The binder covers a mostly helical surface of ribosomal protein L7Ae from Erysipelothrix, where a helix near the N terminus and another near the C terminus present hydrophobic side chains bordered by lysines and arginines. It is a 76-residue minibinder that meets this surface with its first and third helices. All structures and binding effects described here are computed, not measured.

Target sequence: MFDKQKMLNTLGLCQRGRKLVYGDELLPAITKNKVYAVVLADNASERTRKQIQDKCNTAGIPVIGGITREELSWSIGMTNRVAVGVSDRGFSKVFKSYLVERGDVVSE

Starting binder: SEAEEEAEEIMAQIINKMLDLEEGLSEETVREIIKLLIKLYKLLEENPDFSDDYYEALFDYMALFLDVLIDKLANQ

Folding the sequences together gives this model.
Amino acid sequence: MFDKQKMLNTLGLCQRGRKLVYGDELLPAITKNKVYAVVLADNASERTRKQIQDKCNTAGIPVIGGITREELSWSIGMTNRVAVGVSDRGFSKVFKSYLVERGDVVSE
Amino acid sequence: SEAEEEAEEIMAQIINKMLDLEEGLSEETVREIIKLLIKLYKLLEENPDFSDDYYEALFDYMALFLDVLIDKLANQ
Repeated sequence: MFDKQKMLNTLGLCQRGRKLVYGDELLPAITKNKVYAVVLADNASERTRKQIQDKCNTAGIPVIGGITREELSWSIGMTNRVAVGVSDRGFSKVFKSYLVERGDVVSE
Repeated sequence: SEAEEEAEEIMAQIINKMLDLEEGLSEETVREIIKLLIKLYKLLEENPDFSDDYYEALFDYMALFLDVLIDKLANQ
């Protein structure tokens, strides 16, 4: 079962461990396969969502949604963050499990 | 490698149990996390062929989990 609060708590723990990539480094990290999952806010601009989704599709990286940019930013103690990449395989396995709980993709 | 996949599974299990603690401190869950940390440490000992970078990453991971666990126990 998808649990938004559980995903937000996972983001906070992931940030505490410095396993998130964001800002100017995100798109290069996706292209270079340095991240294994991307969390993308549902209310990011359509241009941003398309750009991230297209890059992730090309790189074979799953994209996880279900939260707002406000929720994402708050969970990691920042402002104005619409997308983050997960640079740790252990954390990525947990984020991927949220997709499986929604019945979207089994990607482990 | 098979050892790396096992390490990643153990890490995911620890993460999930840490998340369970957010809903309430549980002595049983704390004990399970400690057992998993010991299991992860034993995996490091059993696999001397891991790269230095991978060893460092796993030790950083274990340090993170211990720090979070200590904080939760100190706040009960």

Substitutions are always in the binder. Each design is built on and compared with the baseline, the best design so far, which begins as the starting binder.

The first design is E8R/A12E. In helix 1, E8 lies against target R89 and forms a salt bridge with it, while A12 rests on target K93. Predicted affinity falls sharply, and the model finds no reliable placement for the binder. An arginine facing R89 would turn attraction into repulsion, and glutamate may crowd the space alanine fills, but the two effects cannot be separated.

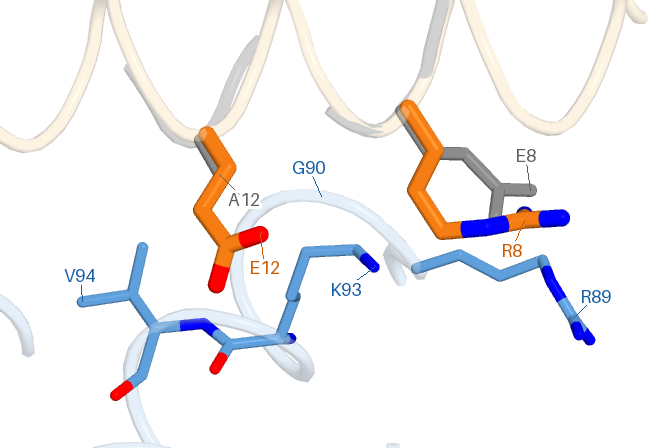
E8R/A12E overlaid on the baseline pose near target R89 and K93, with old side chains gray, new ones orange and target residues blue. Only one of the repeated predictions is pictured each time, with dashes for its possible hydrogen bonds; only those that persist from model to model count as bonds in the text.

I15Q/E22N changes an isoleucine that sits against target F91 and V94, and a glutamate that only grazes target N9. The pair is predicted to destabilize the complex greatly, leaving no trustworthy pose. The likelier cause is Q15, whose polar amide would be costly to bury against hydrophobic side chains.

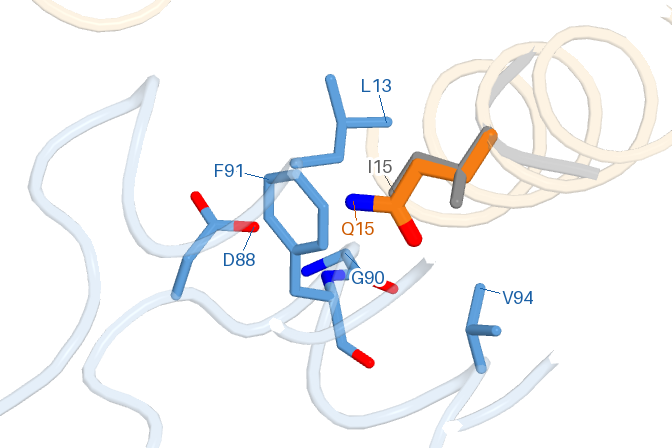
I15Q overlaid on the baseline pose, with target L13, G90, F91 and V94.

In L19M/D67Y, the original leucine lies on target K6, N9 and T10, and the aspartate, in helix 3, forms a salt bridge with target R16. Predicted affinity falls. M19 keeps the leucine's contacts and adds target L13, but Y67 finds no lasting partner, and binder V68 and D71 also lose hold of R16. Weaker engagement of that arginine probably accounts for the drop, although the methionine may share the blame.

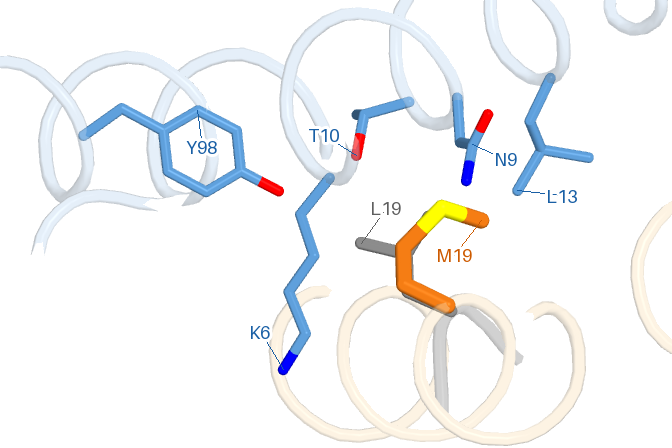
L19M among target K6, N9, T10, L13 and Y98.

E23G/L44M/D67E alters a glutamate close to the like-charged target D3, a helix 2 leucine away from the interface, and the aspartate paired with target R16. Predicted affinity is essentially unchanged, so the baseline stays. G23 and M44 make no persistent target contact, E67 only brushes R16, and binder V68 gains contact with target L13. Either the salt bridge at 67 is dispensable or relief of the repulsion at 23 offsets its loss.

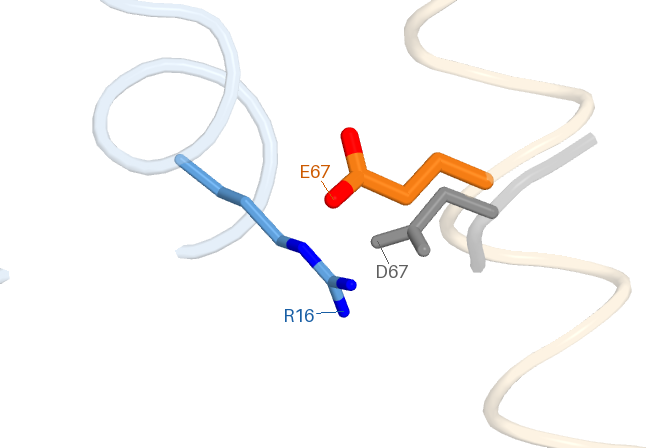
D67E beside target R16.

E9D shortens a helix 1 side chain that forms a salt bridge with target K93. The complex is predicted to be about as stable as before, and the substitution is not kept. D9 preserves the bridge, while binder A12 loses its contact with K93. The flexible lysine can apparently reach either acid.

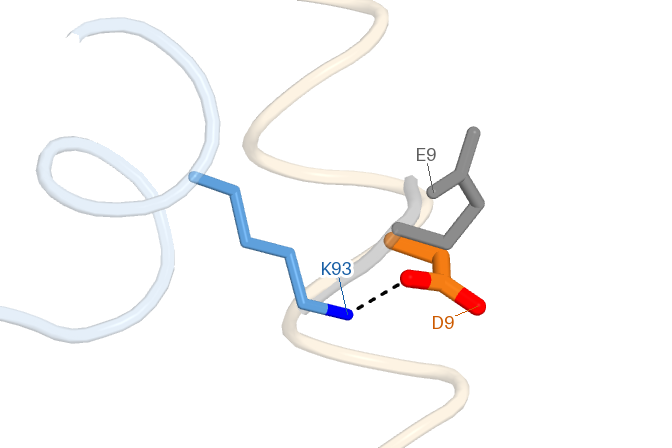
E9D beside target K93.

The next design, E23R/D71E, reverses the charge near target D3 and lengthens a helix 3 aspartate that pairs with target R16. Predicted affinity holds level, and the baseline is retained. R23 forms a salt bridge with D3, and E71 maintains the one with R16. The new pair may add little because it lies at the edge of the interface, where water would screen the charges.

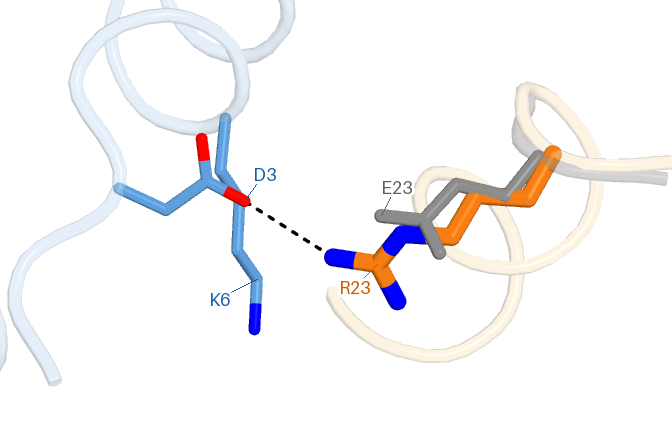
E23R near target D3 and K6.

E9D/I15W/Y61F involves the glutamate paired with target K93, the isoleucine on target F91 and V94, and a helix 3 tyrosine lying against target D88 and F91. A large fall in affinity is predicted, with no dependable binding pose. Since E9D alone is neutral, suspicion rests on the other two: tryptophan may be too bulky for the site, and phenylalanine lacks the hydroxyl that could suit D88.

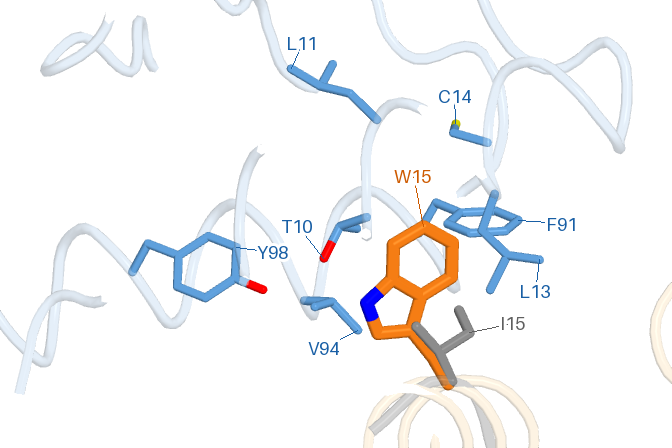
I15W overlaid on the baseline pose, with target T10, L13, F91, V94 and Y98.

E8K/E9A replaces the neighboring glutamates that bridge to target R89 and K93. This is predicted to destabilize the complex severely, and the binder's position becomes uncertain. Removing both acids and adding a lysine probably leaves this end of helix 1 poorly matched to a positively charged patch.

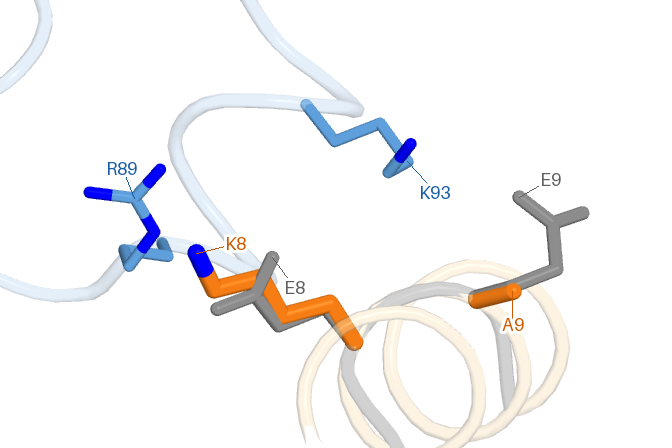
E8K/E9A overlaid on the baseline pose near target R89 and K93.

With E8Q/D67F, the residues changed are acids paired with target R89 and R16, respectively. Predicted affinity falls steeply, and no convincing pose emerges. Neither new side chain can form a salt bridge, so the binder may be losing its grip at two separate places. Which matters more is unresolved.

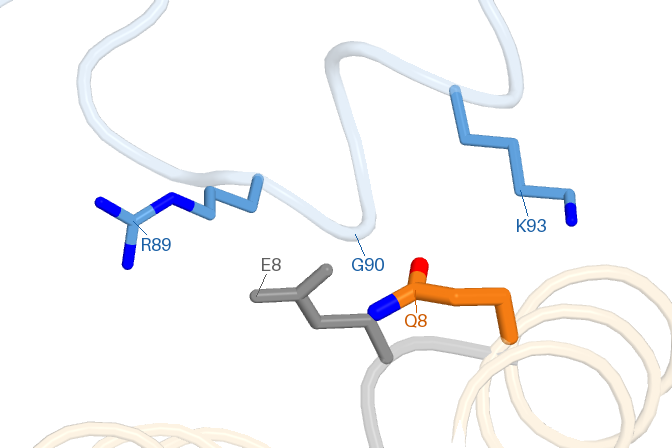
E8Q near target R89, G90 and K93.

L19H/E22T changes the leucine on target K6, N9 and T10 along with the glutamate that skims target N9. The design is predicted to destabilize the complex. H19 retains those contacts and hydrogen bonds to target T10 and Y98, while T22 remains marginal. Elsewhere, binder E8 gains a bridge to target K93 as A12 loses touch with it, V68 reaches target L13, and E23 is no longer close to target D3. The new hydrogen bonds may not repay the cost of burying a polar ring in place of leucine, though T22 could contribute.

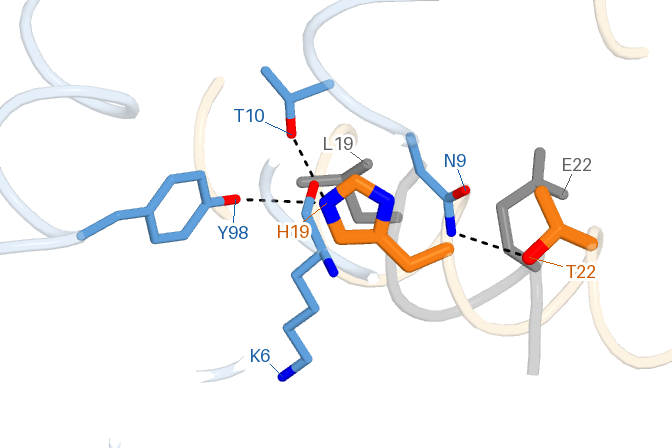
L19H/E22T with target K6, N9, T10 and Y98.

A12S/I15F/E23M replaces the alanine on target K93, the isoleucine on target F91 and V94, and the glutamate near target D3. Predicted affinity falls by a wide margin, and the model cannot settle on a pose. Position 23 has tolerated very different residues, which points to the other two. A rigid ring may not fit where isoleucine does, and serine favors a helix less than alanine.

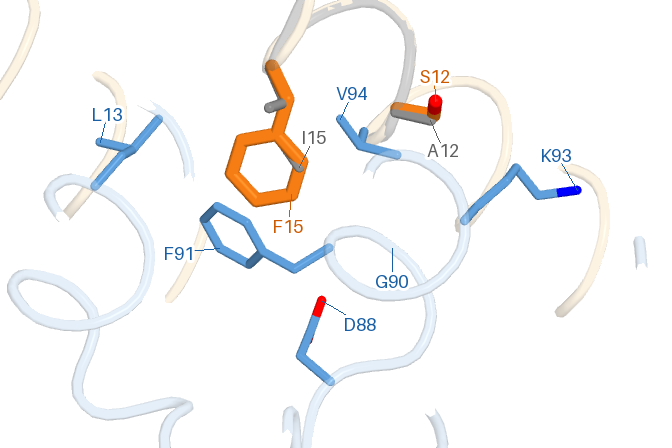
A12S and I15F overlaid on the baseline pose, with target L13, F91, K93 and V94.

N16L/M18I changes two helix 1 residues with only glancing contacts, N16 with target K6 and V94, and M18 with target L13. The pair is predicted to stabilize the complex and becomes the baseline. L16 now sits against V94, whereas I18 still only grazes L13. Extending the hydrophobic contact beside binder I15 is a plausible explanation, although neither substitution is tested alone.

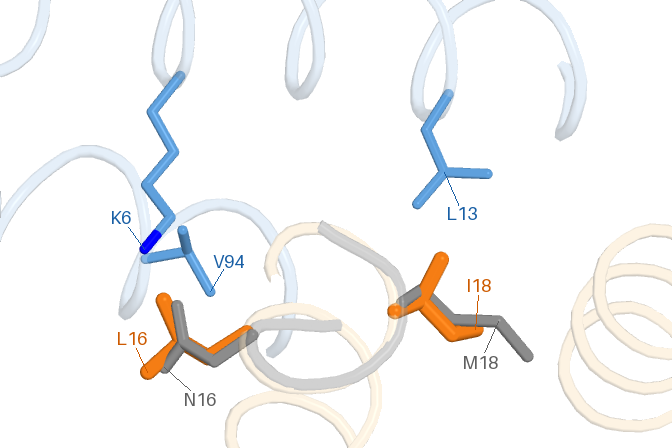
N16L/M18I with target K6, L13 and V94.

E8G/I15M/L64K is made on this new baseline, where E8 touches target R89 without a salt bridge, I15 lies on target F91 and V94, and L64 in helix 3 contacts target L13, R16, G17 and F91. Predicted affinity falls drastically, with no credible pose. Lysine would put a positive charge into a largely hydrophobic site beside R16. Glycine may also loosen helix 1, and methionine lacks isoleucine's branched shape.

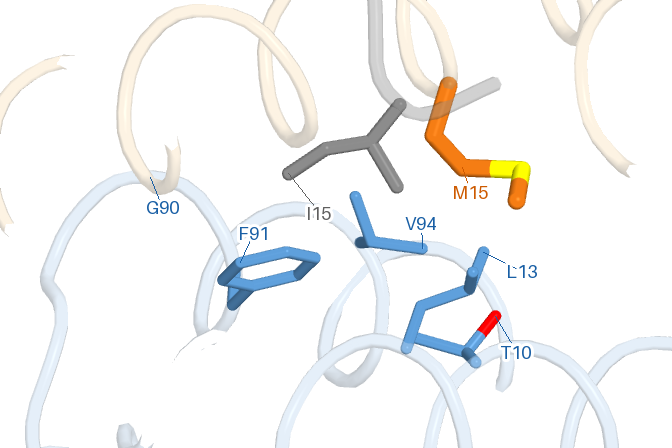
I15M among target T10, L13, G90, F91 and V94.

In E8A/E9D/D71E, E8 starts against target R89, E9 now only just reaches target K93, and D71 pairs with target R16. Predicted affinity rises, and all three substitutions are carried forward. A8 contacts R89 and K93, D9 lies against K93 in a salt bridge, E71 keeps the bridge to R16, and binder E5 gains one to K93. Binder Y61 loses a hydrogen bond to the backbone of target F91, and L64 loses contact with that residue. A small, helix-favoring alanine may let the nearby acids close around K93, but the gain belongs to the set. Position 8 evidently need not be acidic in this setting.

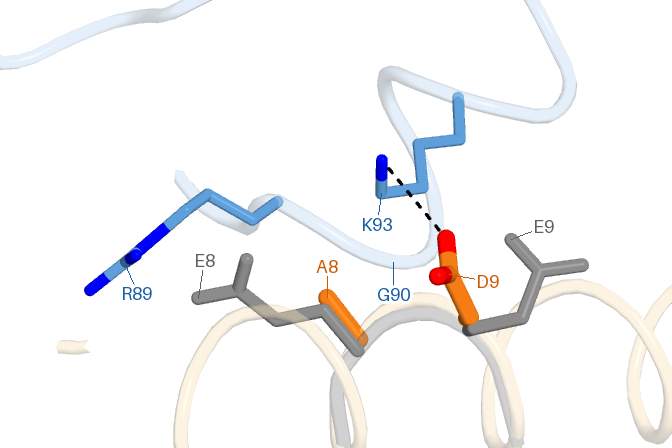
E8A/E9D with target R89, G90 and K93.

E5Q removes the charge from the helix 1 glutamate that now bridges to target K93. On its own, it is predicted to destabilize the complex and is dropped. Q5 makes only fleeting contact with the lysine. Because the two side chains are nearly the same size, the charge is probably what matters.

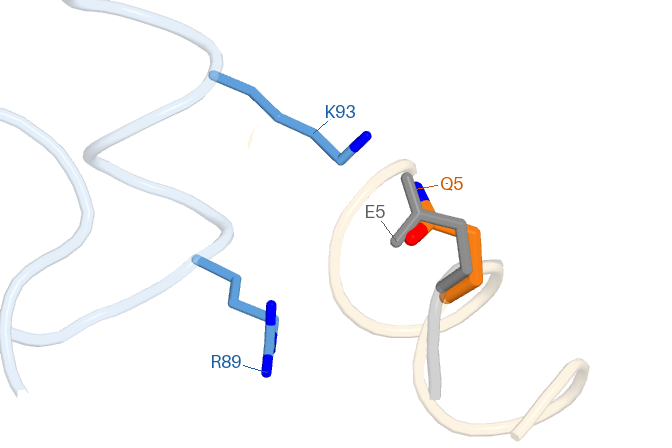
E5Q near target R89 and K93.

E23Q neutralizes the glutamate close to target D3. Predicted affinity scarcely moves, and the baseline stands. Q23 has no lasting target contact, which suggests that the repulsion it removes costs little.

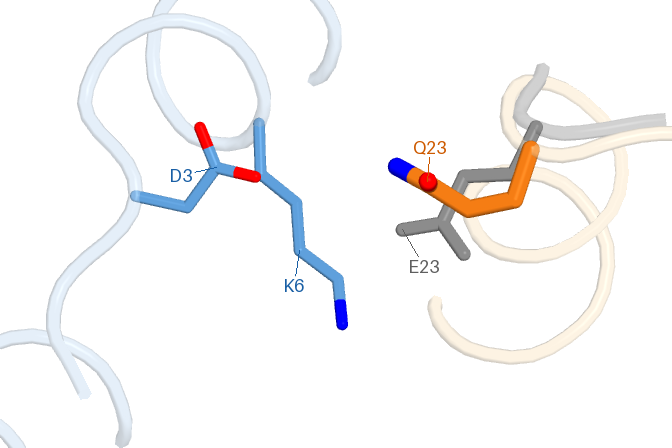
E23Q near target D3 and K6.

M11Q replaces a helix 1 methionine that in this baseline only brushes target G90. Predicted affinity rises sharply, and the design becomes the baseline. Q11 settles against G90, as does binder I15, while binder I18 and L19 gain contact with target L13. Binder A8 leaves target R89 and K93, and binder D20 loses a salt bridge to target K6. Glutamine may suit the exposed backbone around G90 and let helix 1 seat more closely, though the contacts do not fully explain so large a gain.

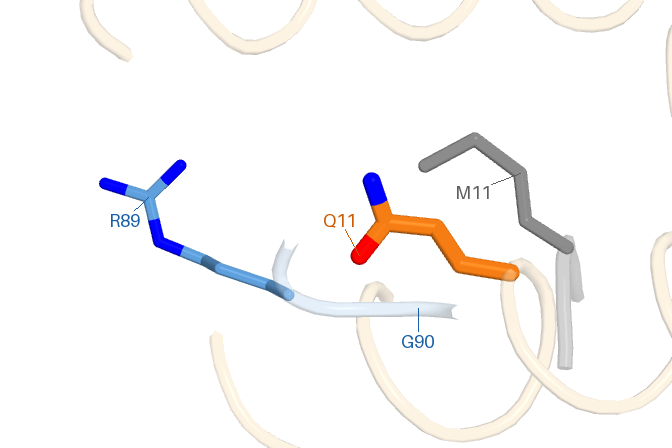
M11Q beside target R89 and G90.

The best design overall carries E8A/E9D/M11Q/N16L/M18I/D71E. Its predicted affinity is far above that of the starting binder, and its interface is modelled with confidence.

Final binder: SEAEEEAADIQAQIILKILDLEEGLSEETVREIIKLLIKLYKLLEENPDFSDDYYEALFDYMALFLDVLIEKLANQ

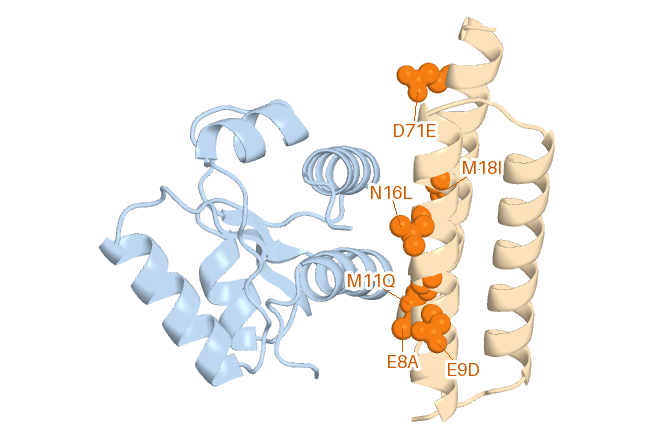
The final complex, with the target pale blue, the binder pale orange and side chains that differ from the start as orange spheres.

The predictions favor a binder with medium-sized aliphatic side chains over the target's hydrophobic center. Binder I15 covers target G90, F91 and V94, L16 adds to V94, and I18, L19 and L64 gather around target L13. Glutamine is preferred to methionine at binder position 11, against target G90, and the small A12 is retained beside target K93.

Around that center, the predictions favor acids facing the target's basic residues. In the final model, binder D9 pairs with target K93, binder E22, D67 and E71 with target R16, binder D53 with target R89, and binder D60 with target K19. Binder Y54 and Y61 hydrogen bond to target R89 and D88, respectively, although neither they nor D53 and D60 are tested singly. Glutamate is favored over glutamine at binder position 5, even though its bridge is not among the final model's main contacts, while position 23 accepts charged and neutral residues alike.

The predictions argue against positive charge at binder positions 8 and 64, aromatic rings at 67, and the tested replacements for I15 and L19. These warnings all come from combined substitutions, so none is pinned to a single residue. An added hydrogen bond or salt bridge does not by itself mean higher predicted affinity.